# Tuning a helical minibinder against a helix-turn-helix regulator

The target is a helix-turn-helix transcriptional regulator from Paenibacillaceae, or possibly one domain of it: MLSKLRQLRLQKGISQTYISKRLGFKHPSGYANIEMGRNRLSFEDAVIVADILGVEVSELQEDKVFFEQKLHVESKTSA

The starting binder has 90 residues: SPDEERDERLLIEFYKEMFNAFSRRYRRLRREGASKKAFRRAKREVLAALDRKKEELKKVVKNKEALDAVYRHIREEIVRAFDKIGRQAN

Structure prediction before any mutation:
Amino acid sequence: MLSKLRQLRLQKGISQTYISKRLGFKHPSGYANIEMGRNRLSFEDAVIVADILGVEVSELQEDKVFFEQKLHVESKTSA
Amino acid sequence: SPDEERDERLLIEFYKEMFNAFSRRYRRLRREGASKKAFRRAKREVLAALDRKKEELKKVVKNKEALDAVYRHIREEIVRAFDKIGRQAN
Repeated sequence: MLSKLRQLRLQKGISQTYISKRLGFKHPSGYANIEMGRNRLSFEDAVIVADILGVEVSELQEDKVFFEQKLHVESKTSA
Repeated sequence: SPDEERDERLLIEFYKEMFNAFSRRYRRLRREGASKKAFRRAKREVLAALDRKKEELKKVVKNKEALDAVYRHIREEIVRAFDKIGRQAN
């Protein structure tokens, strides 16, 4: 399944290796795992990726899903 | 519950507002090749704005624990991001 990140990256013709290097990962798999949804995209990395892709950060994630993933993991409370 | 849904909307908008404000300053400073001093000043300014917004929301958000959790998360992300890139600035 293609993620939003993958679609934007391919549209711009940018390699995963390039982005991994820009984010400071030692291996190209660092960014690849983010695109596959295996690892989360940190706040600072999201800004860097948005810059590379020429998009607003909000285009990288949906608001409600992002909020539930980032803010409810620690609470363990369902509303 | 309507109160929980309202608080959630307010907290989502809080996060988005602060993230966008941070991102605009951060992106601008990176493109300009700003100094470490400029990044530290921007960090202070964004954190002050964050504190002001938290105080405004304390008046309307009923779940104070959730507000505090969102605030701490945003603050940690801002600090981490400015400190990480600021170490690499001129």

The target site is mostly helical. It mixes hydrophobic side chains (Phe43, Val47, Ile48, Val57, Phe66, Phe67, Leu71) with acidic ones (Glu44, Asp45, Asp51, Asp63) and Lys70, and includes a loop from Gly54 to Glu56. The binder faces it with helices 1 and 3.

All structures and outcomes here are computed, with each effect inferred by comparing predicted interfaces rather than measured. Every candidate is made from, and judged against, the best design so far, called the parent sequence. Mutations always refer to the binder.

## 1. What does p.Ala81Glu do in helix 3?

Result: Predicted affinity is about the same, and the parent sequence stays. Binder Ala81 rests against target Glu44. Glutamate might bring like charges together, but this candidate has no reliable pose, so its contacts are unknown.

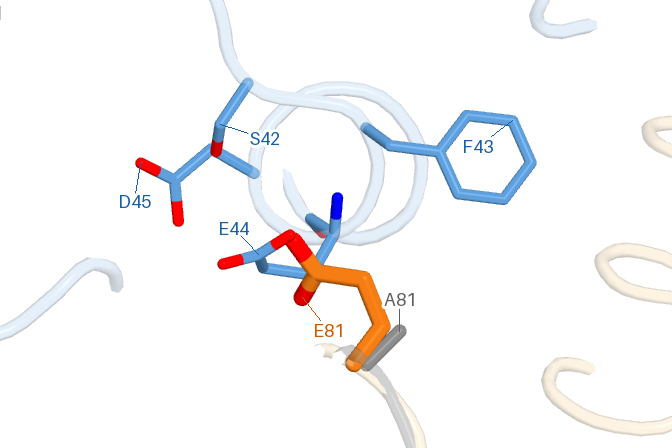
Overlaid on the parent's pose, p.Ala81Glu appears with the old side chain gray, the new one orange, and target Ser42, Phe43, Glu44 and Asp45 blue. Only one of the repeated predictions is pictured each time, with dashes for its possible hydrogen bonds; some don't hold up in repeat predictions, and the text doesn't count them.

## 2. How does p.Tyr15Met fare in helix 1?

Result: Predicted affinity increases, and Met15 joins the parent sequence. The tyrosine touches target Phe43 and Phe66, while methionine keeps only Phe66.

The pose also shifts. Binder Lys16 reaches target Ser58, and binder Asn20 meets target Glu56 and hydrogen-bonds to the Val57 backbone. In exchange, binder Phe19 leaves target Val57, and binder Arg27 loses its salt bridge to target Asp51. The slimmer, flexible methionine may let the helix settle more favorably.

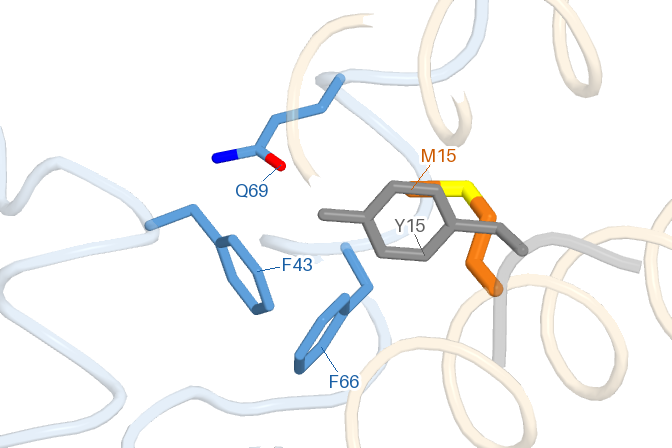
The p.Tyr15Met mutation beside target Phe43, Phe66 and Gln69.

## 3. What happens with p.Phe19Leu?

Result: Predicted affinity holds steady, so Phe19 stays. Either side chain reaches from helix 1 to target Phe43 and Phe66, and binder Leu11 gains contact with target Phe67. In this setting, leucine seems to cover the patch as well as a ring does.

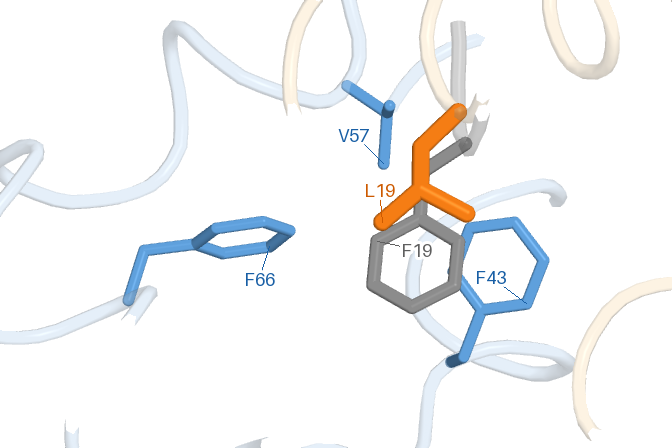
The p.Phe19Leu mutation with target Phe43, Val57 and Phe66.

## 4. What do p.Asn20Gly, p.Ala66Glu and p.Ala81Gly do together?

Result: Predicted affinity decreases sharply, and none is kept. In the parent sequence, Asn20 of helix 1 touches target Glu56 and hydrogen-bonds to target Val57 and Ser58. On binder helix 3, Ala81 meets target Phe43 and Glu44, while Ala66 has no consistent partner.

The candidate cannot be placed confidently. Lost hydrogen bonds or helices loosened by glycine are plausible causes, but no single mutation can be blamed.

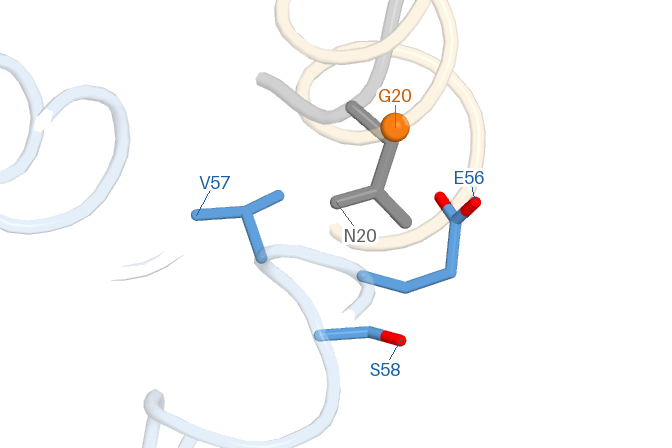
The p.Asn20Gly mutation facing target Glu56, Val57 and Ser58.

## 5. Does p.Ala69Tyr make a difference?

Result: Modelled affinity barely moves, and the parent sequence stands. Ala69 in binder helix 3 grazes target Leu71 and Val73, whereas the larger tyrosine lies against target Glu74. That peripheral contact apparently adds little.

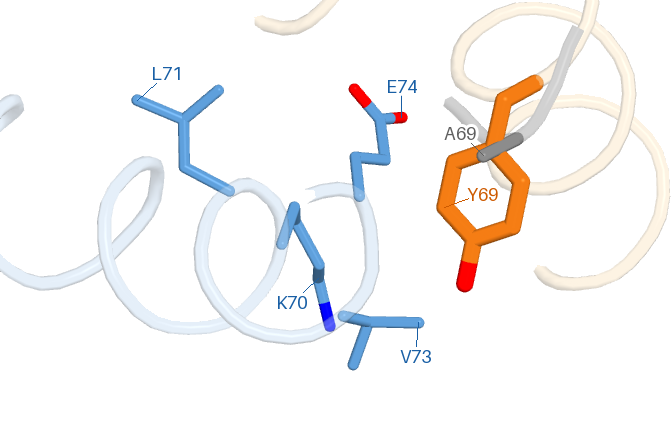
The p.Ala69Tyr mutation near target Lys70, Leu71, Val73 and Glu74.

## 6. What follows from p.Arg24Lys?

Result: There is no clear change in predicted affinity, so Arg24 remains in helix 1. Lysine keeps the charge but drops the salt bridge to target Glu56. Elsewhere, binder Leu11 and Ile12 gain packing against target Phe67 and Lys64, while losses include the bridge from binder Lys16 to target Asp63. These changes may roughly cancel.

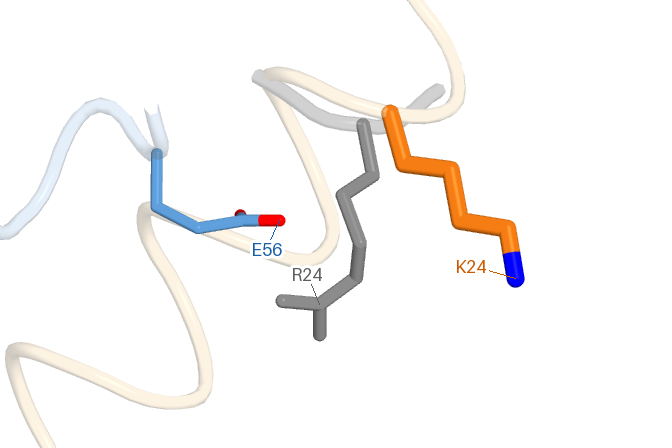
The p.Arg24Lys mutation opposite target Glu56.

## 7. How does p.Asn63Leu play out in a loop?

Result: Predicted affinity stays level, and the mutation is left behind. Neither the polar asparagine nor the hydrophobic leucine makes lasting contact with the target, which probably explains the indifference.

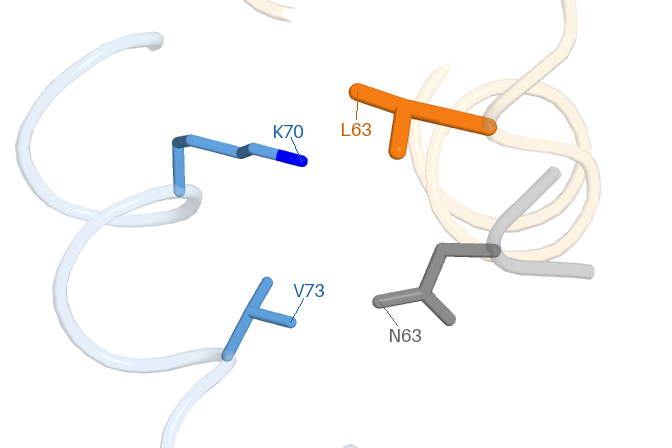
The p.Asn63Leu mutation with target Lys70 and Val73.

## 8. What does p.Lys53Glu do in helix 2?

Result: Computed affinity is essentially unchanged, as is the parent sequence. The charge reverses, but neither side chain engages the target from this helix.

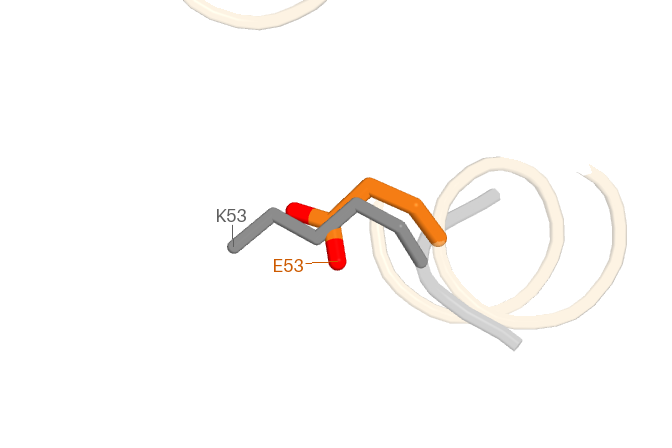
The p.Lys53Glu mutation, with no target residue close enough to draw.

## 9. How do p.Phe19Val, p.Asn20Glu and p.Arg27Ala combine?

Result: Predicted affinity decreases, and the set is dropped. In the parent's helix 1, Phe19 covers target Phe43 and Phe66, Asn20 bonds to target Val57 and Ser58, and Arg27 engages target Asp51, Val55 and Glu56.

Adding an acid and removing a base could be unfavorable beside this acidic surface, and valine offers less reach. With no trustworthy pose, the contributions remain unresolved.

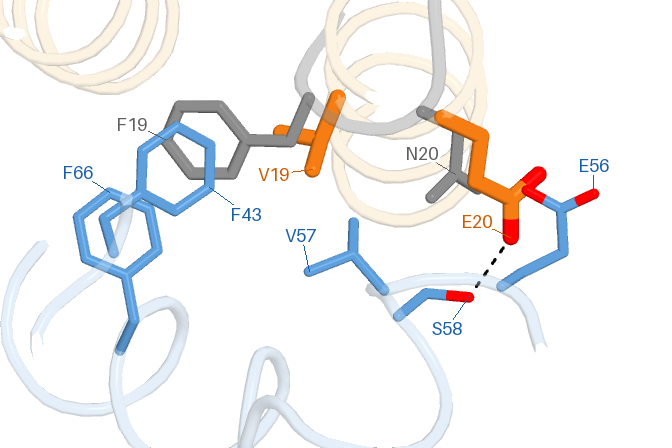
The p.Asn20Glu and p.Phe19Val mutations with target Phe43, Glu56, Val57, Ser58 and Phe66.

## 10. What is the effect of p.Ile85Phe?

Result: Predicted affinity increases greatly, making this the new parent sequence. Ile85 in binder helix 3 only brushes target Glu44. Phenylalanine lies against target Glu44, Val47 and Ile48, suggesting that the ring covers hydrophobic surface beyond isoleucine's reach.

Binder Arg27 also regains its salt bridge to target Asp51, and binder Arg30 no longer sits near the like charge of target Arg22.

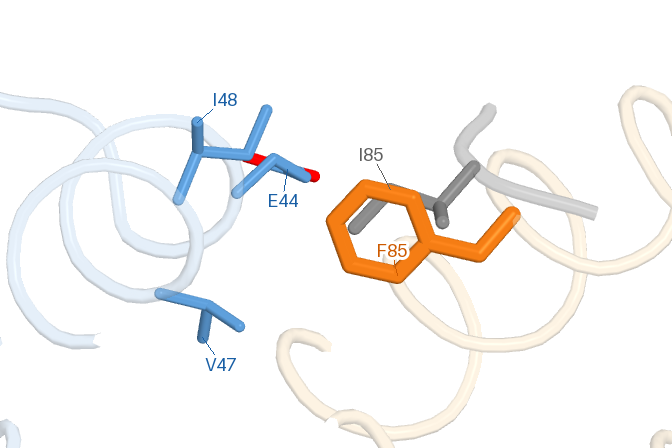
The p.Ile85Phe mutation beside target Glu44, Val47 and Ile48.

## 11. Where does p.Arg27Ile lead?

Result: Modelled affinity decreases, so helix 1 keeps Arg27. The arginine forms a salt bridge with target Asp51 and hydrogen-bonds to the target backbone at Ala50 and Val55. Isoleucine touches target Val47 and Asp51 but cannot make those polar bonds.

Binder Arg31 replaces Arg30 in bridging to target Asp51, and binder Phe85 loses target Val47 and Ile48. Both polar and packing losses may contribute.

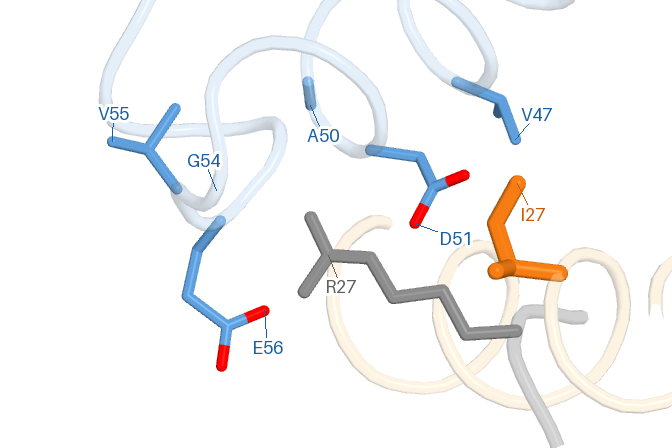
The p.Arg27Ile mutation with target Val47, Ala50, Asp51 and Gly54 through Glu56.

## 12. How does p.Phe19Leu behave in this parent sequence?

Result: This time predicted affinity decreases, and Phe19 is retained. The ring now touches target Lys70 as well as Phe43 and Phe66, and leucine misses the lysine. Binder Arg30 also moves back near target Arg22. Either change might explain the difference from candidate 3.

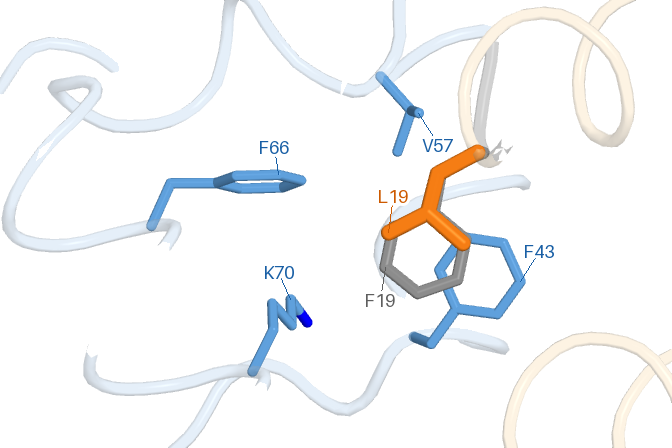
The p.Phe19Leu mutation among target Phe43, Val57, Phe66 and Lys70.

## 13. What comes of p.Leu11Ile, p.Arg30Lys and p.His73Tyr?

Result: The combination decreases predicted affinity and is set aside. In binder helix 1, Ile11 sits more fully on target Phe67 than leucine does, but Lys30 gives up arginine's salt bridge to target Asp51 and approaches target Arg22. In helix 3, Tyr73 keeps contact with target Lys70 but loses histidine's backbone bond there and its packing on target Leu71. The losses may outweigh the gains, though no mutation is isolated.

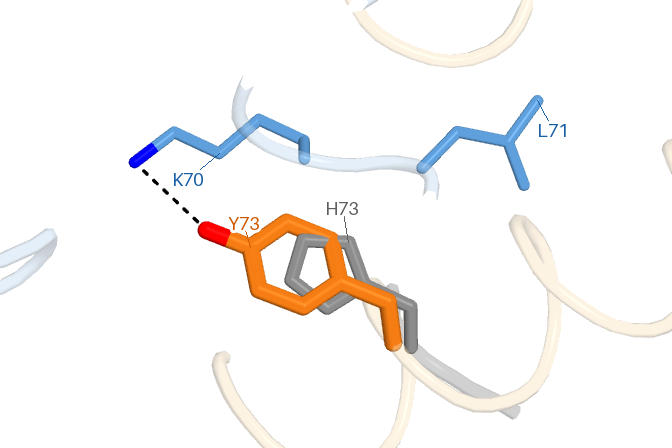
The p.His73Tyr mutation next to target Lys70 and Leu71.

## 14. How does the design respond to p.Phe85Gly?

Result: Predicted affinity decreases, and Phe85 stays. Glycine has no side chain to lay on target Glu44, Val47 and Ile48. The pose shifts too, with binder Ser23 replacing Phe22 against target Phe43, among other changes. Together with candidate 10, this suggests that bulk at position 85 matters.

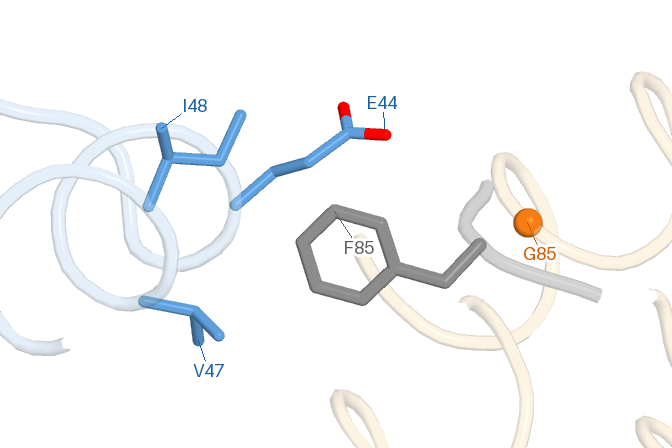
The p.Phe85Gly mutation opposite target Glu44, Val47 and Ile48.

## 15. What do p.Phe19Leu, p.Phe22Ala and p.Tyr26Ile do to helix 1?

Result: Predicted affinity increases, and all three enter the parent sequence. Each replaces a ring with something smaller. Binder Leu19 keeps target Phe43 and Phe66 but loses Lys70, binder Ala22 keeps target Phe43 but loses Val47, and binder Ile26 still meets target Val47.

Binder Arg27 gains packing on target Val47 and Ala50, although binder Glu8 and Arg30 lose salt bridges. A less bulky face may fit more closely. Since p.Phe19Leu alone lowers predicted affinity in the same parent, the gain seems to need one or both companions.

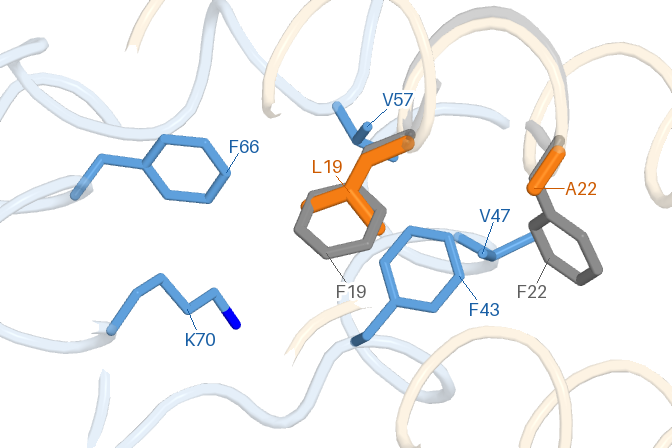
The p.Phe19Leu and p.Phe22Ala mutations with target Phe43, Val47, Val57, Phe66 and Lys70.

## 16. What is the net effect of p.Leu11Tyr, p.Leu19Phe and p.Arg27Ser?

Result: Predicted affinity is comparable, and the parent sequence carries on. In binder helix 1, Tyr11 touches target Phe67 as leucine does, and Phe19 recovers target Lys70. Ser27 touches target Asp51 but lacks arginine's salt bridge and backbone bonds. The contacts do not explain why this costs so little, though the other mutations may compensate.

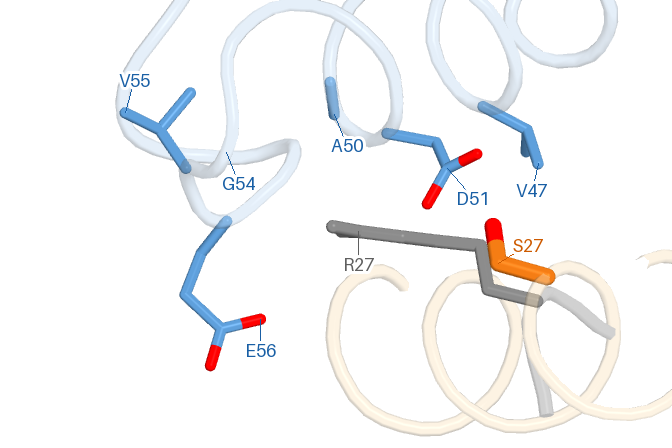
The p.Arg27Ser mutation near target Val47, Ala50, Asp51 and Gly54 through Glu56.

## 17. Does p.Ala66Gly matter?

Result: Little happens to predicted affinity, so Ala66 is kept. Alanine and glycine alike only skim target Leu71 from helix 3, so there is probably little packing to lose.

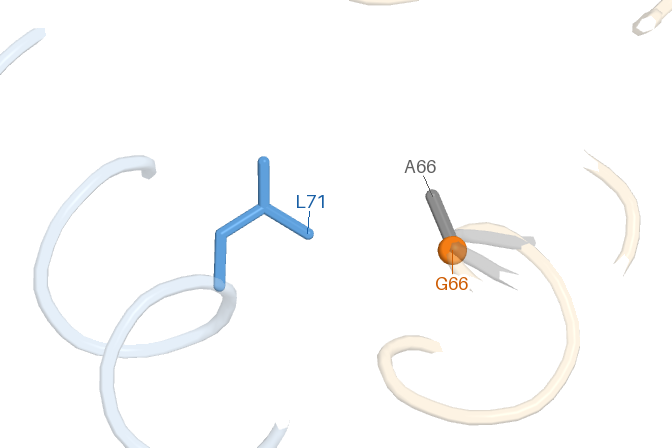
The p.Ala66Gly mutation beside target Leu71.

## 18. How does p.Glu77Asn compare?

Result: Modelled affinity is similar, and Glu77 remains in helix 3. Both side chains touch target Phe43. Asparagine trades the salt bridge with target Lys70 for a hydrogen bond to its backbone, apparently an even exchange.

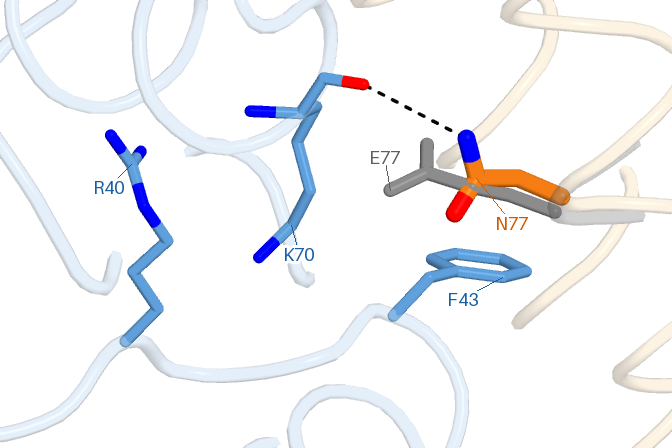
The p.Glu77Asn mutation with target Arg40, Phe43 and Lys70.

## 19. What happens with p.Leu19Asp?

Result: Predicted affinity is roughly unchanged, and Leu19 stays. Aspartate keeps target Phe43, loses target Phe66 and forms a salt bridge with target Lys70. That pairing may offset the cost of placing a charge beside aromatic rings.

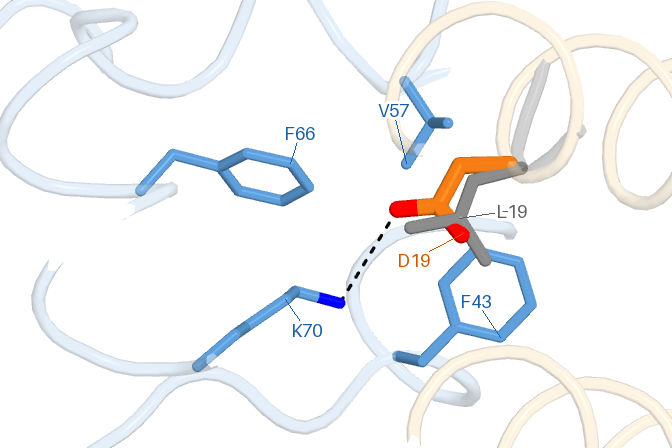
The p.Leu19Asp mutation among target Phe43, Val57, Phe66 and Lys70.

## The best design

Candidate 15 ranks highest, carrying p.Tyr15Met, p.Phe19Leu, p.Phe22Ala, p.Tyr26Ile and p.Ile85Phe. Its predicted affinity is far above the starting binder's, and its interface is modelled with confidence.

Its sequence is: SPDEERDERLLIEFMKEMLNAASRRIRRLRREGASKKAFRRAKREVLAALDRKKEELKKVVKNKEALDAVYRHIREEIVRAFDKFGRQAN

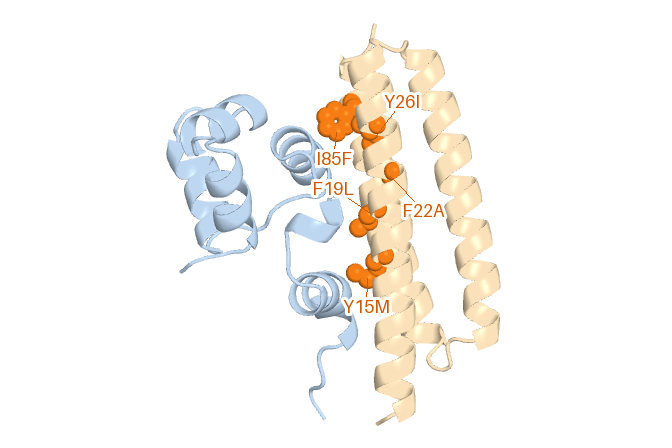
The whole final complex, with the target pale blue, the binder pale orange and side chains that differ from the start as orange spheres.

## What this target wants from a binder

The predictions favor a large hydrophobic side chain at binder position 85, where phenylalanine covers target Glu44, Val47 and Ile48. Along helix 1 they favor leaner residues: methionine at 15 against target Phe66 and Phe67, and, as a set, Leu19, Ala22 and Ile26 over target Phe43 and Val47. Position 19 depends on its neighbors and even tolerates aspartate paired with target Lys70.

Around this core, the favored design offers polar partners. Binder Asn20 hydrogen-bonds to target Val57 and Ser58, while binder Arg27 pairs with target Asp51 and nearby backbone. Binder Lys16, Arg24, Arg80 and Lys84 meet other target acids, though not every salt bridge appears essential.

The predictions argue against glycine at 85, isoleucine at 27, and the tested combinations that remove Asn20. Single mutations at binder positions 53, 63, 66 and 69, at or beyond the edge of the interface, offer no clear predicted gain.